The starting design, a nanobody, sat against an HNH domain-containing protein from Cytophagales, on a site made of loops and adjoining helices. Its structure and every outcome below were computed, and nothing was measured.

Target sequence: MTGKWSKKSWTGESSAFYQTTKWKNFRKKIIEETPLCELCSQYGFVNAGKIADHIIPRSICEDLEYEVDNIQILCEDFEGGTNCHSQKTAQSRNIKLIESFIDEMENGKLQYICTEKKKKKLFELLKEKGLK

Starting nanobody, numbered sequentially along the chain: QVQLVESGGGLVQPGGSLRLSCAASGSDFRKLLMGWYRQAPGEQRESVASMNSNGGANYADSVKGRFTISRDNAKNTVALQMNSLKPEDTAVYYCHALRFSGYGPEEYWGQGTQVTVSS

Structure prediction before any mutation:
Amino acid sequence: MTGKWSKKSWTGESSAFYQTTKWKNFRKKIIEETPLCELCSQYGFVNAGKIADHIIPRSICEDLEYEVDNIQILCEDFEGGTNCHSQKTAQSRNIKLIESFIDEMENGKLQYICTEKKKKKLFELLKEKGLK
Amino acid sequence: QVQLVESGGGLVQPGGSLRLSCAASGSDFRKLLMGWYRQAPGEQRESVASMNSNGGANYADSVKGRFTISRDNAKNTVALQMNSLKPEDTAVYYCHALRFSGYGPEEYWGQGTQVTVSS
Repeated sequence: MTGKWSKKSWTGESSAFYQTTKWKNFRKKIIEETPLCELCSQYGFVNAGKIADHIIPRSICEDLEYEVDNIQILCEDFEGGTNCHSQKTAQSRNIKLIESFIDEMENGKLQYICTEKKKKKLFELLKEKGLK
Repeated sequence: QVQLVESGGGLVQPGGSLRLSCAASGSDFRKLLMGWYRQAPGEQRESVASMNSNGGANYADSVKGRFTISRDNAKNTVALQMNSLKPEDTAVYYCHALRFSGYGPEEYWGQGTQVTVSS
């Protein structure tokens, strides 16, 4: 599917979540506390934070959608530059099960999908929830 | 694959100036985060200046006000203008690029260019 650029709002359900007041307030608070892209910062670069990204996507596990430890702040580049969010999305698009996602974060192609600091916190959260 | 080639190093007296240049190829230049690092003998490599994709620049405290990073998207180059050079600026200077791909972060380094500040 070429479709991430052509059909952003094709479901409406995903779009509806991001339009809720609860999400907007949650996002605003996190970005105020973490105003820079976390991935870029880990590698010594300063880029404005634009996206509150679900490390484990909502499509895989909705129960984590408001967990701060499942959120990282990423940059966005409209000109197709170093867009950390788009690159993360491309890395993970074919993984549908939470167990597979976690395994890829530990041992596979998703080892760099978030910062090392955030990965440690997320794994602690997953253990508390009985998902790891 | 991204390739980085530095130029412009040399010997200069204290108080002098040099302009380093780094030519990048093998990727859409606008997608690269670009910066300069340096390494003196026996020291760890340290960040000197960096430039994000929107043109924002950041500098090490030791070079603020003396060094200026700039990029030229038409020529696919990043430059470091170094003014008021001091002996402690003597180091090998490396061009650095970061690109995020579908396989994760990719860092690229040039071969380095020597800058020597000596009487």

The binder's Leu33 (CDR1), Ser50 (CDR2), His96 and Leu98 (CDR3) gathered around target Phe45. In CDR2, Asn52 hydrogen-bonded to the target's Asn47 and Val46 backbone, while Asn58 touched Val46. In CDR3, Phe100 lay against target Cys40, Thr82, Cys84 and Gln87. Leu98, Pro105 and Glu107 met target Tyr43, with Pro105 also reaching Tyr112. This was the first working design, which only a better mutant could replace.

With G56I/F100L/S101D/P105L, the binder was expected to bind less tightly. No reliable placement emerged. Positions 56 and 101 had contributed little contact, so the likelier costs were the loss of Phe100's broad ring and of Pro105's fit against the target tyrosines.

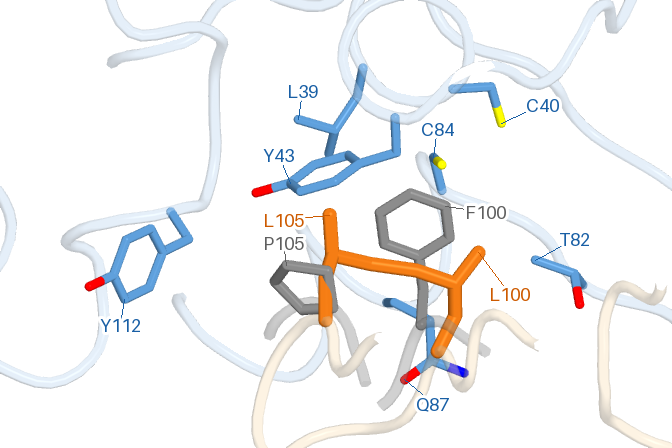
F100L and P105L near target Cys40, Tyr43, Thr82 and Tyr112, with old side chains gray, new ones orange and target residues blue. Dashes in these pictures mark polar contacts in a single prediction; the discussion ignores those that don't recur across predictions.

Under S101T/P105S, predicted binding was worse, again without a dependable complex. Ser101 had only grazed target Gln87 and Gln91. Proline both stiffens a loop and stacks well on aromatic rings, and serine probably could not do either job beside target Tyr43 and Tyr112.

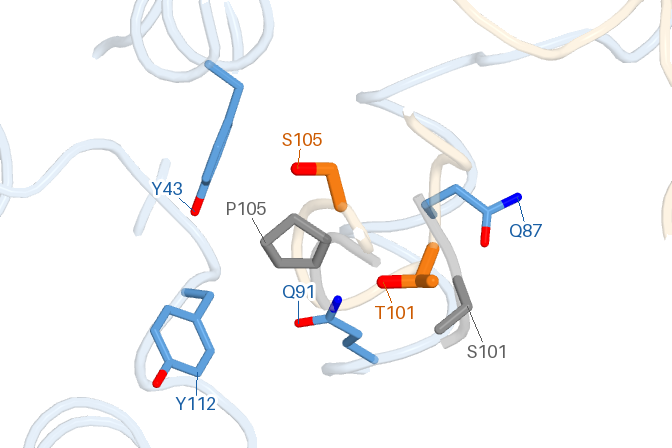
P105S and S101T, overlaid on the earlier pose, with target Tyr43, Gln87, Gln91 and Tyr112.

Recognition was predicted to improve with L33M/S53D/S101D/Y103R, which became the working design. Ser53 in CDR2 had only skimmed the target, whereas Asp53 hydrogen-bonded to both the backbone and side chain of target Thr82. Carboxylates are good acceptors, making this a plausible source of the gain. Met33 kept target Phe45 but lost Thr82, and positions 101 and 103 remained peripheral.

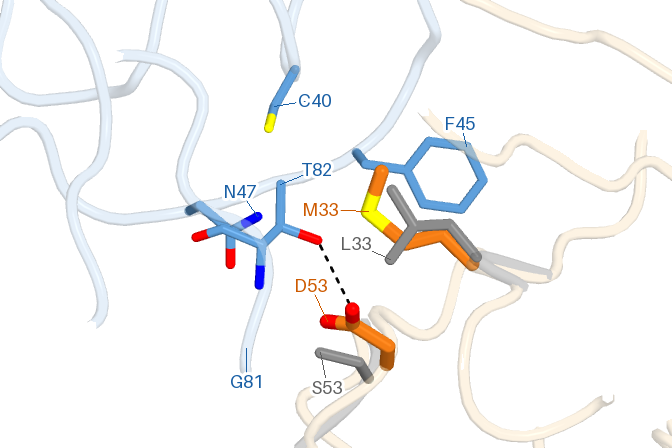
S53D and L33M near target Phe45, Asn47 and Thr82, with the old binder overlaid on the new pose.

With M33F/G35V, the binder was expected to bind far less tightly, and it could not be placed with confidence. Met33 had rested on target Phe45, which Gly35 just brushed. Enlarging both CDR1 residues may have crowded that ring.

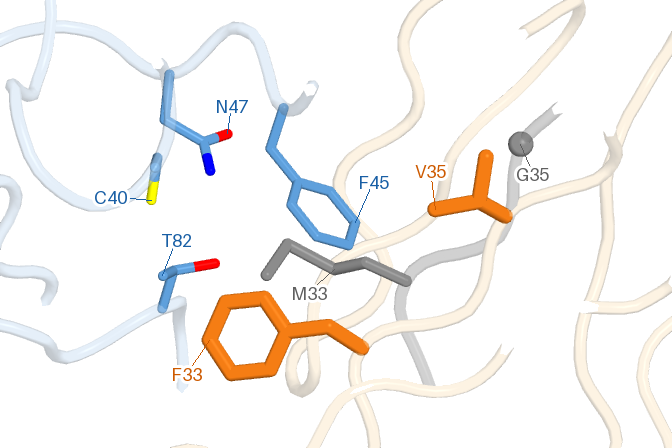
M33F and G35V with target Cys40, Phe45, Asn47 and Thr82.

Under M33H/G35Y, predicted binding was also far worse, with no trustworthy pose. Histidine offered target Phe45 a more polar partner than methionine, and tyrosine required room that glycine had not.

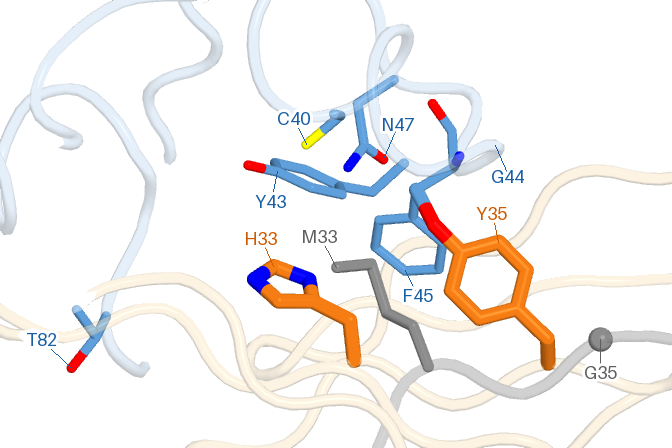
M33H and G35Y with target Tyr43, Gly44, Phe45 and Thr82.

When M33L/D101S restored two original residues, modelled recognition improved, and the mutant was carried forward. Leu33 touched target Phe45 as methionine had, and Ser101 regained a faint contact with target Gln91, which hardly explained the gain. The advantage over the start now rested on S53D/Y103R alone.

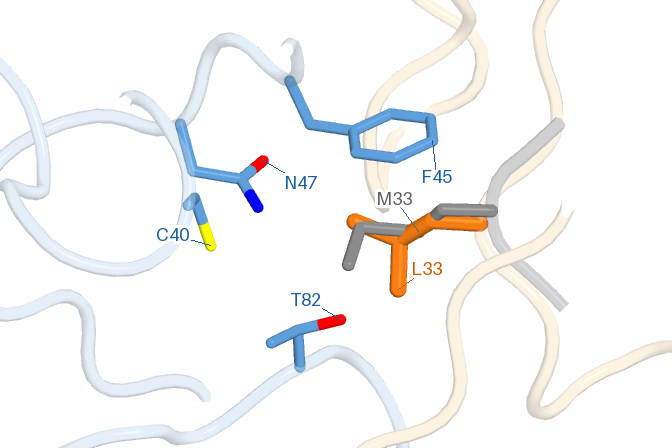
M33L with target Cys40, Phe45, Asn47 and Thr82.

With G35S/F100S, the binder was expected to bind much less tightly. No convincing complex formed in the model. Serine could hardly cover the target surface around Cys40, Thr82, Cys84 and Gln87 as Phe100 had, although the added side chain at position 35 may also have hurt.

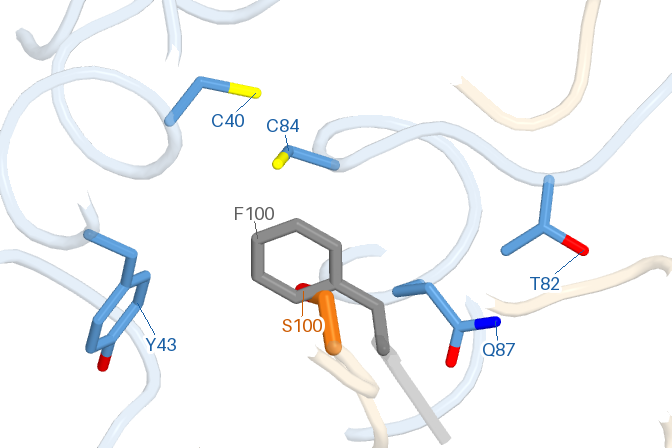
F100S with target Cys40, Thr82, Cys84 and Gln87.

Under D53R/F100W, predicted binding was about the same, and the working design was kept. Arg53 gave up the bonds to target Thr82 for others to the backbone of Gly80 and Gly81. Trp100 retained target Thr82, Cys84 and Gln87, traded Cys40 for Leu39, and hydrogen-bonded to Thr82. A larger aromatic evidently fitted, though a gain at one position could have masked a loss at the other.

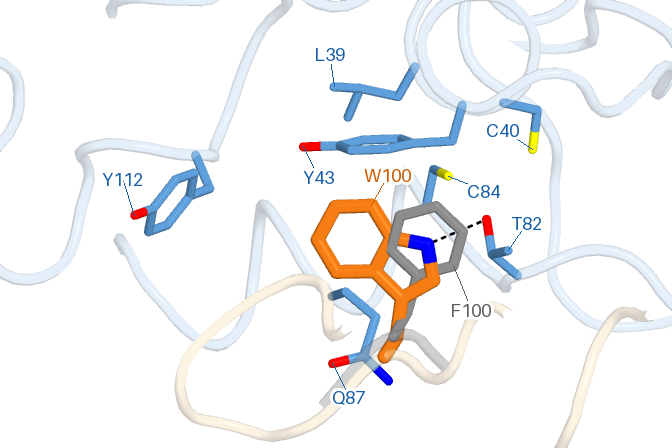
F100W with target Leu39, Cys40, Thr82, Cys84 and Gln87.

Recognition was predicted to deteriorate sharply with P105F/E107K, leaving the binder's position uncertain. Both original residues had leaned on target Tyr43. Phenylalanine is nonpolar but lacks proline's compact shape and backbone restraint, while lysine reversed the charge nearby, so either could have been responsible.

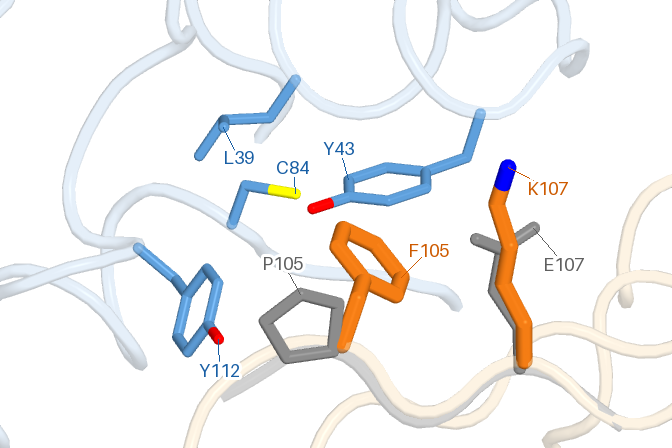
P105F and E107K, overlaid on the earlier pose, with target Tyr43 and Tyr112.

With N52L/G102H, the binder was expected to bind far more tightly, and this became the working design. Asn52 had hydrogen-bonded to the backbone of target Val46, whereas Leu52 lay against target Phe45 and Asn47. Extending the nonpolar cover over Phe45 may have been worth more than the lost bond. His102 only grazed target Tyr112, where Gly102 had grazed Gln91, yet CDR3 engaged differently: Phe100 now reached Tyr112, and the backbones of Ser101 and Gly104 hydrogen-bonded to it. Either substitution could therefore have contributed.

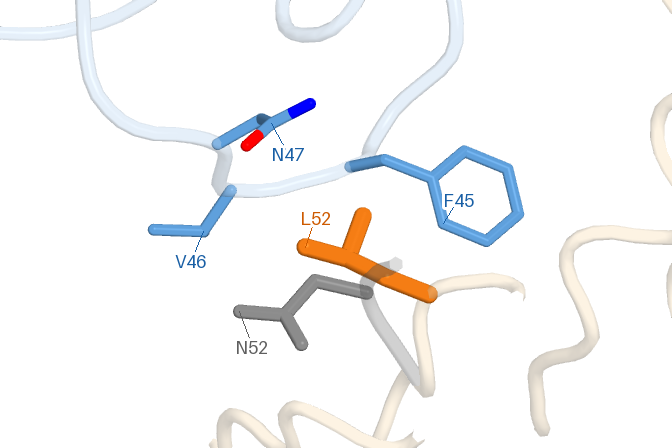
N52L with target Phe45, Val46 and Asn47.

Under L33I/N58M, predicted binding was far worse, and no pose was credible. Isoleucine branches closer to the backbone than leucine and may have fitted poorly against target Phe45. Methionine, however, simultaneously replaced the binder residue touching target Val46.

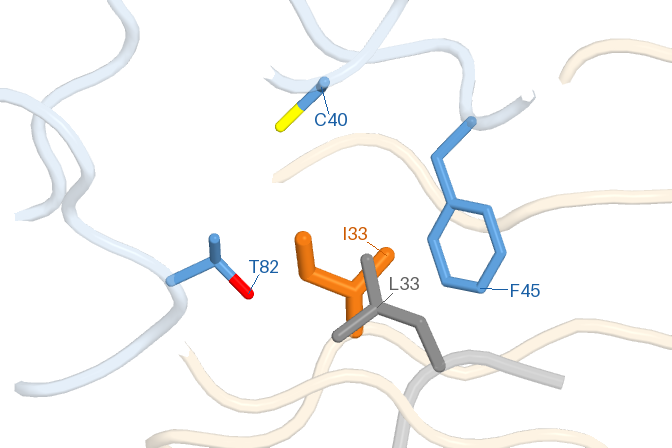
L33I with target Cys40, Phe45 and Thr82.

Modelled recognition deteriorated greatly with L33V/N58K/F100H/E107P. The binder left its original contacts with target Phe45, Val46, Tyr43 and Tyr112 for a different pose. Val33 and His100 met target Glu99, Lys58 formed a salt bridge with target Glu106, and Pro107 brushed the target's C-terminal end. These contacts probably reflected loss of the original fit more than a useful second site.

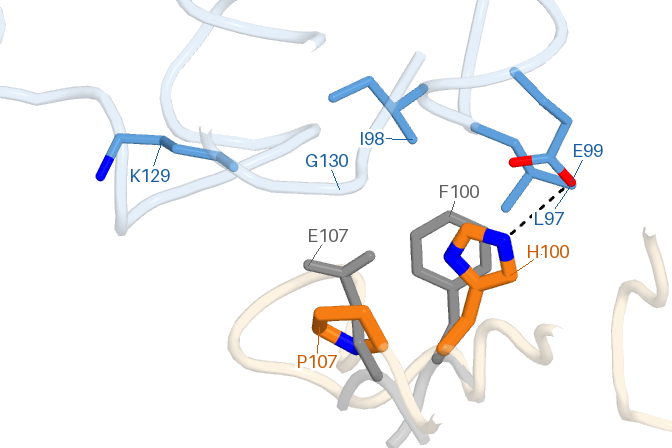
F100H and E107P with target Leu97, Glu99, Lys129 and Gly130, the old binder overlaid on the new pose.

With L52N/D53S, the binder was expected to bind far less tightly. Asn52 hydrogen-bonded to target Asn47 but lost leucine's contact with Phe45, and Ser53 bonded to the backbone of target Gly80 instead of to Thr82. Because His102 and Arg103 remained, this reversion showed that the CDR2 pair mattered, without separating its members.

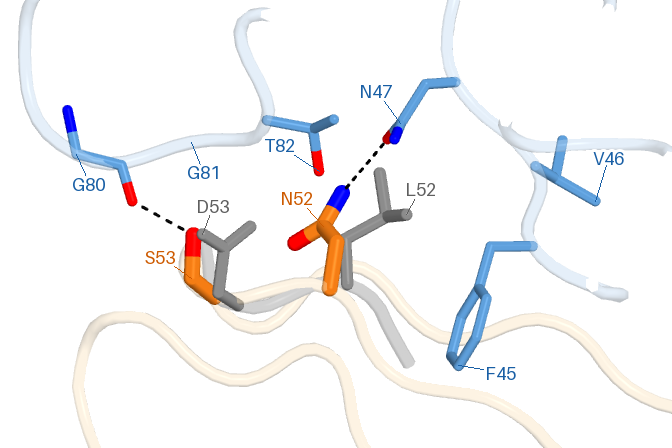
L52N and D53S with target Phe45, Asn47, Gly80 and Thr82.

Under P105A/E107N, predicted binding was much worse, with no well-defined complex. Both substitutions shrank side chains that had met target Tyr43, and alanine also relaxed the loop's backbone, plausibly loosening this edge of the interface.

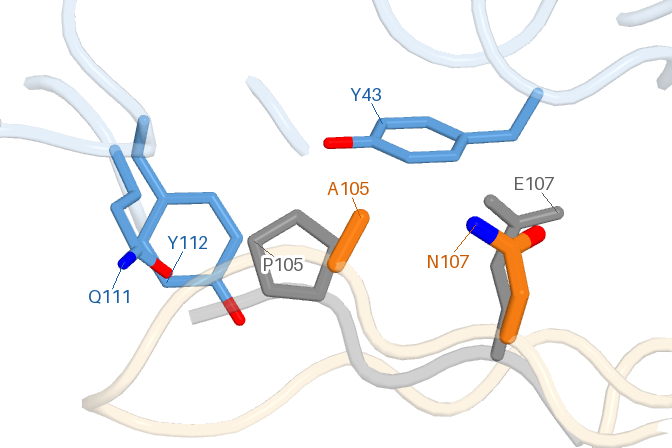
P105A and E107N, overlaid on the earlier pose, with target Tyr43, Gln111 and Tyr112.

Recognition was predicted to continue essentially unaltered with L33F/G104M, which was not adopted. Phe33 kept target Phe45 and added Cys40 and Thr82. Met104 preserved the backbone bond to target Tyr112 and touched Gln111, while the binder's Arg103 backbone bonded to target Gln91. The extra contacts brought no clear benefit. Still, phenylalanine fitted here with Gly35 intact, casting suspicion on G35V in the earlier M33F/G35V mutant.

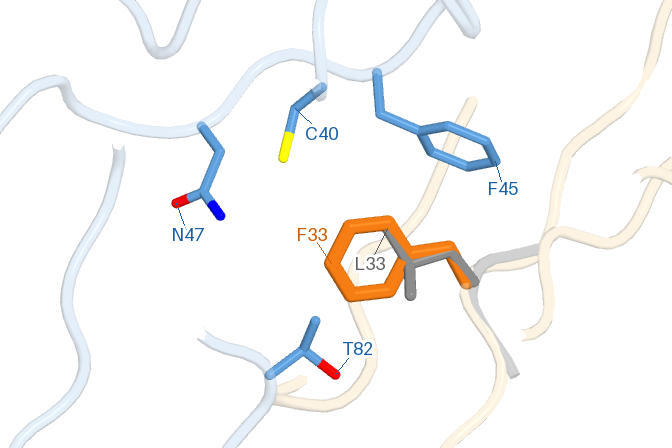
L33F with target Cys40, Phe45, Asn47 and Thr82.

With S101G/P105S, the binder was expected to bind far less tightly and lacked a reliable placement. Glycine could in principle keep Ser101's backbone bond to target Tyr112, but both substitutions added flexibility, and the proline's contact with the target tyrosines was again removed.

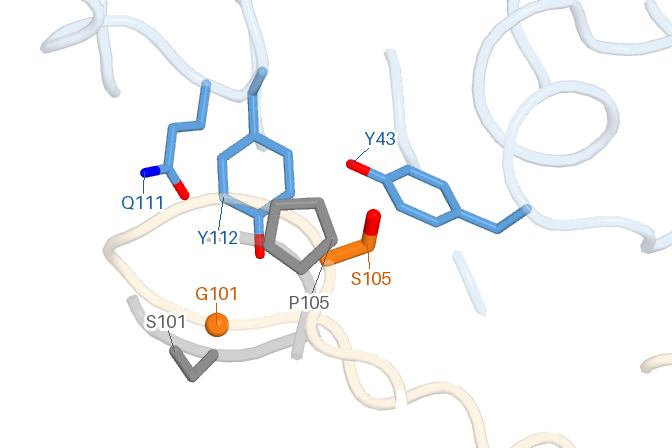
P105S and S101G, overlaid on the earlier pose, with target Tyr43, Gln111 and Tyr112.

The best design thus differed from the start by N52L/S53D/G102H/Y103R. It was predicted to bind far better, through a confidently modelled interface.

Final sequence: QVQLVESGGGLVQPGGSLRLSCAASGSDFRKLLMGWYRQAPGEQRESVASMLDNGGANYADSVKGRFTISRDNAKNTVALQMNSLKPEDTAVYYCHALRFSHRGPEEYWGQGTQVTVSS

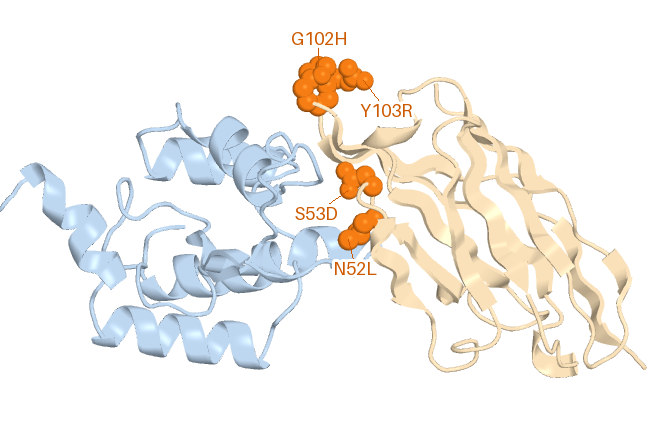
The final complex, target pale blue and binder pale orange, with side chains that differ from the start as orange spheres.

The predictions favored a largely nonpolar surround for target Phe45, with binder Leu33, Leu52 and Leu98 alongside Ser50 and His96. Position 33 also accommodated methionine or phenylalanine. Beside target Thr82 they favored a hydrogen-bonding partner such as Asp53, and against Thr82, Cys84 and Tyr112 a large aromatic, Phe100, with tryptophan tolerated together with Arg53. Target Tyr43 and Tyr112 were best served by a CDR3 that kept Pro105 and Glu107 and offered backbone hydrogen bonds to Tyr112.

Every mutant that replaced Pro105, put a side chain at Gly35, placed isoleucine or valine at 33, changed Asn58, or shrank Phe100 fared worse in the predictions. Such changes are the ones to avoid, with the caution that each was tested only alongside other substitutions.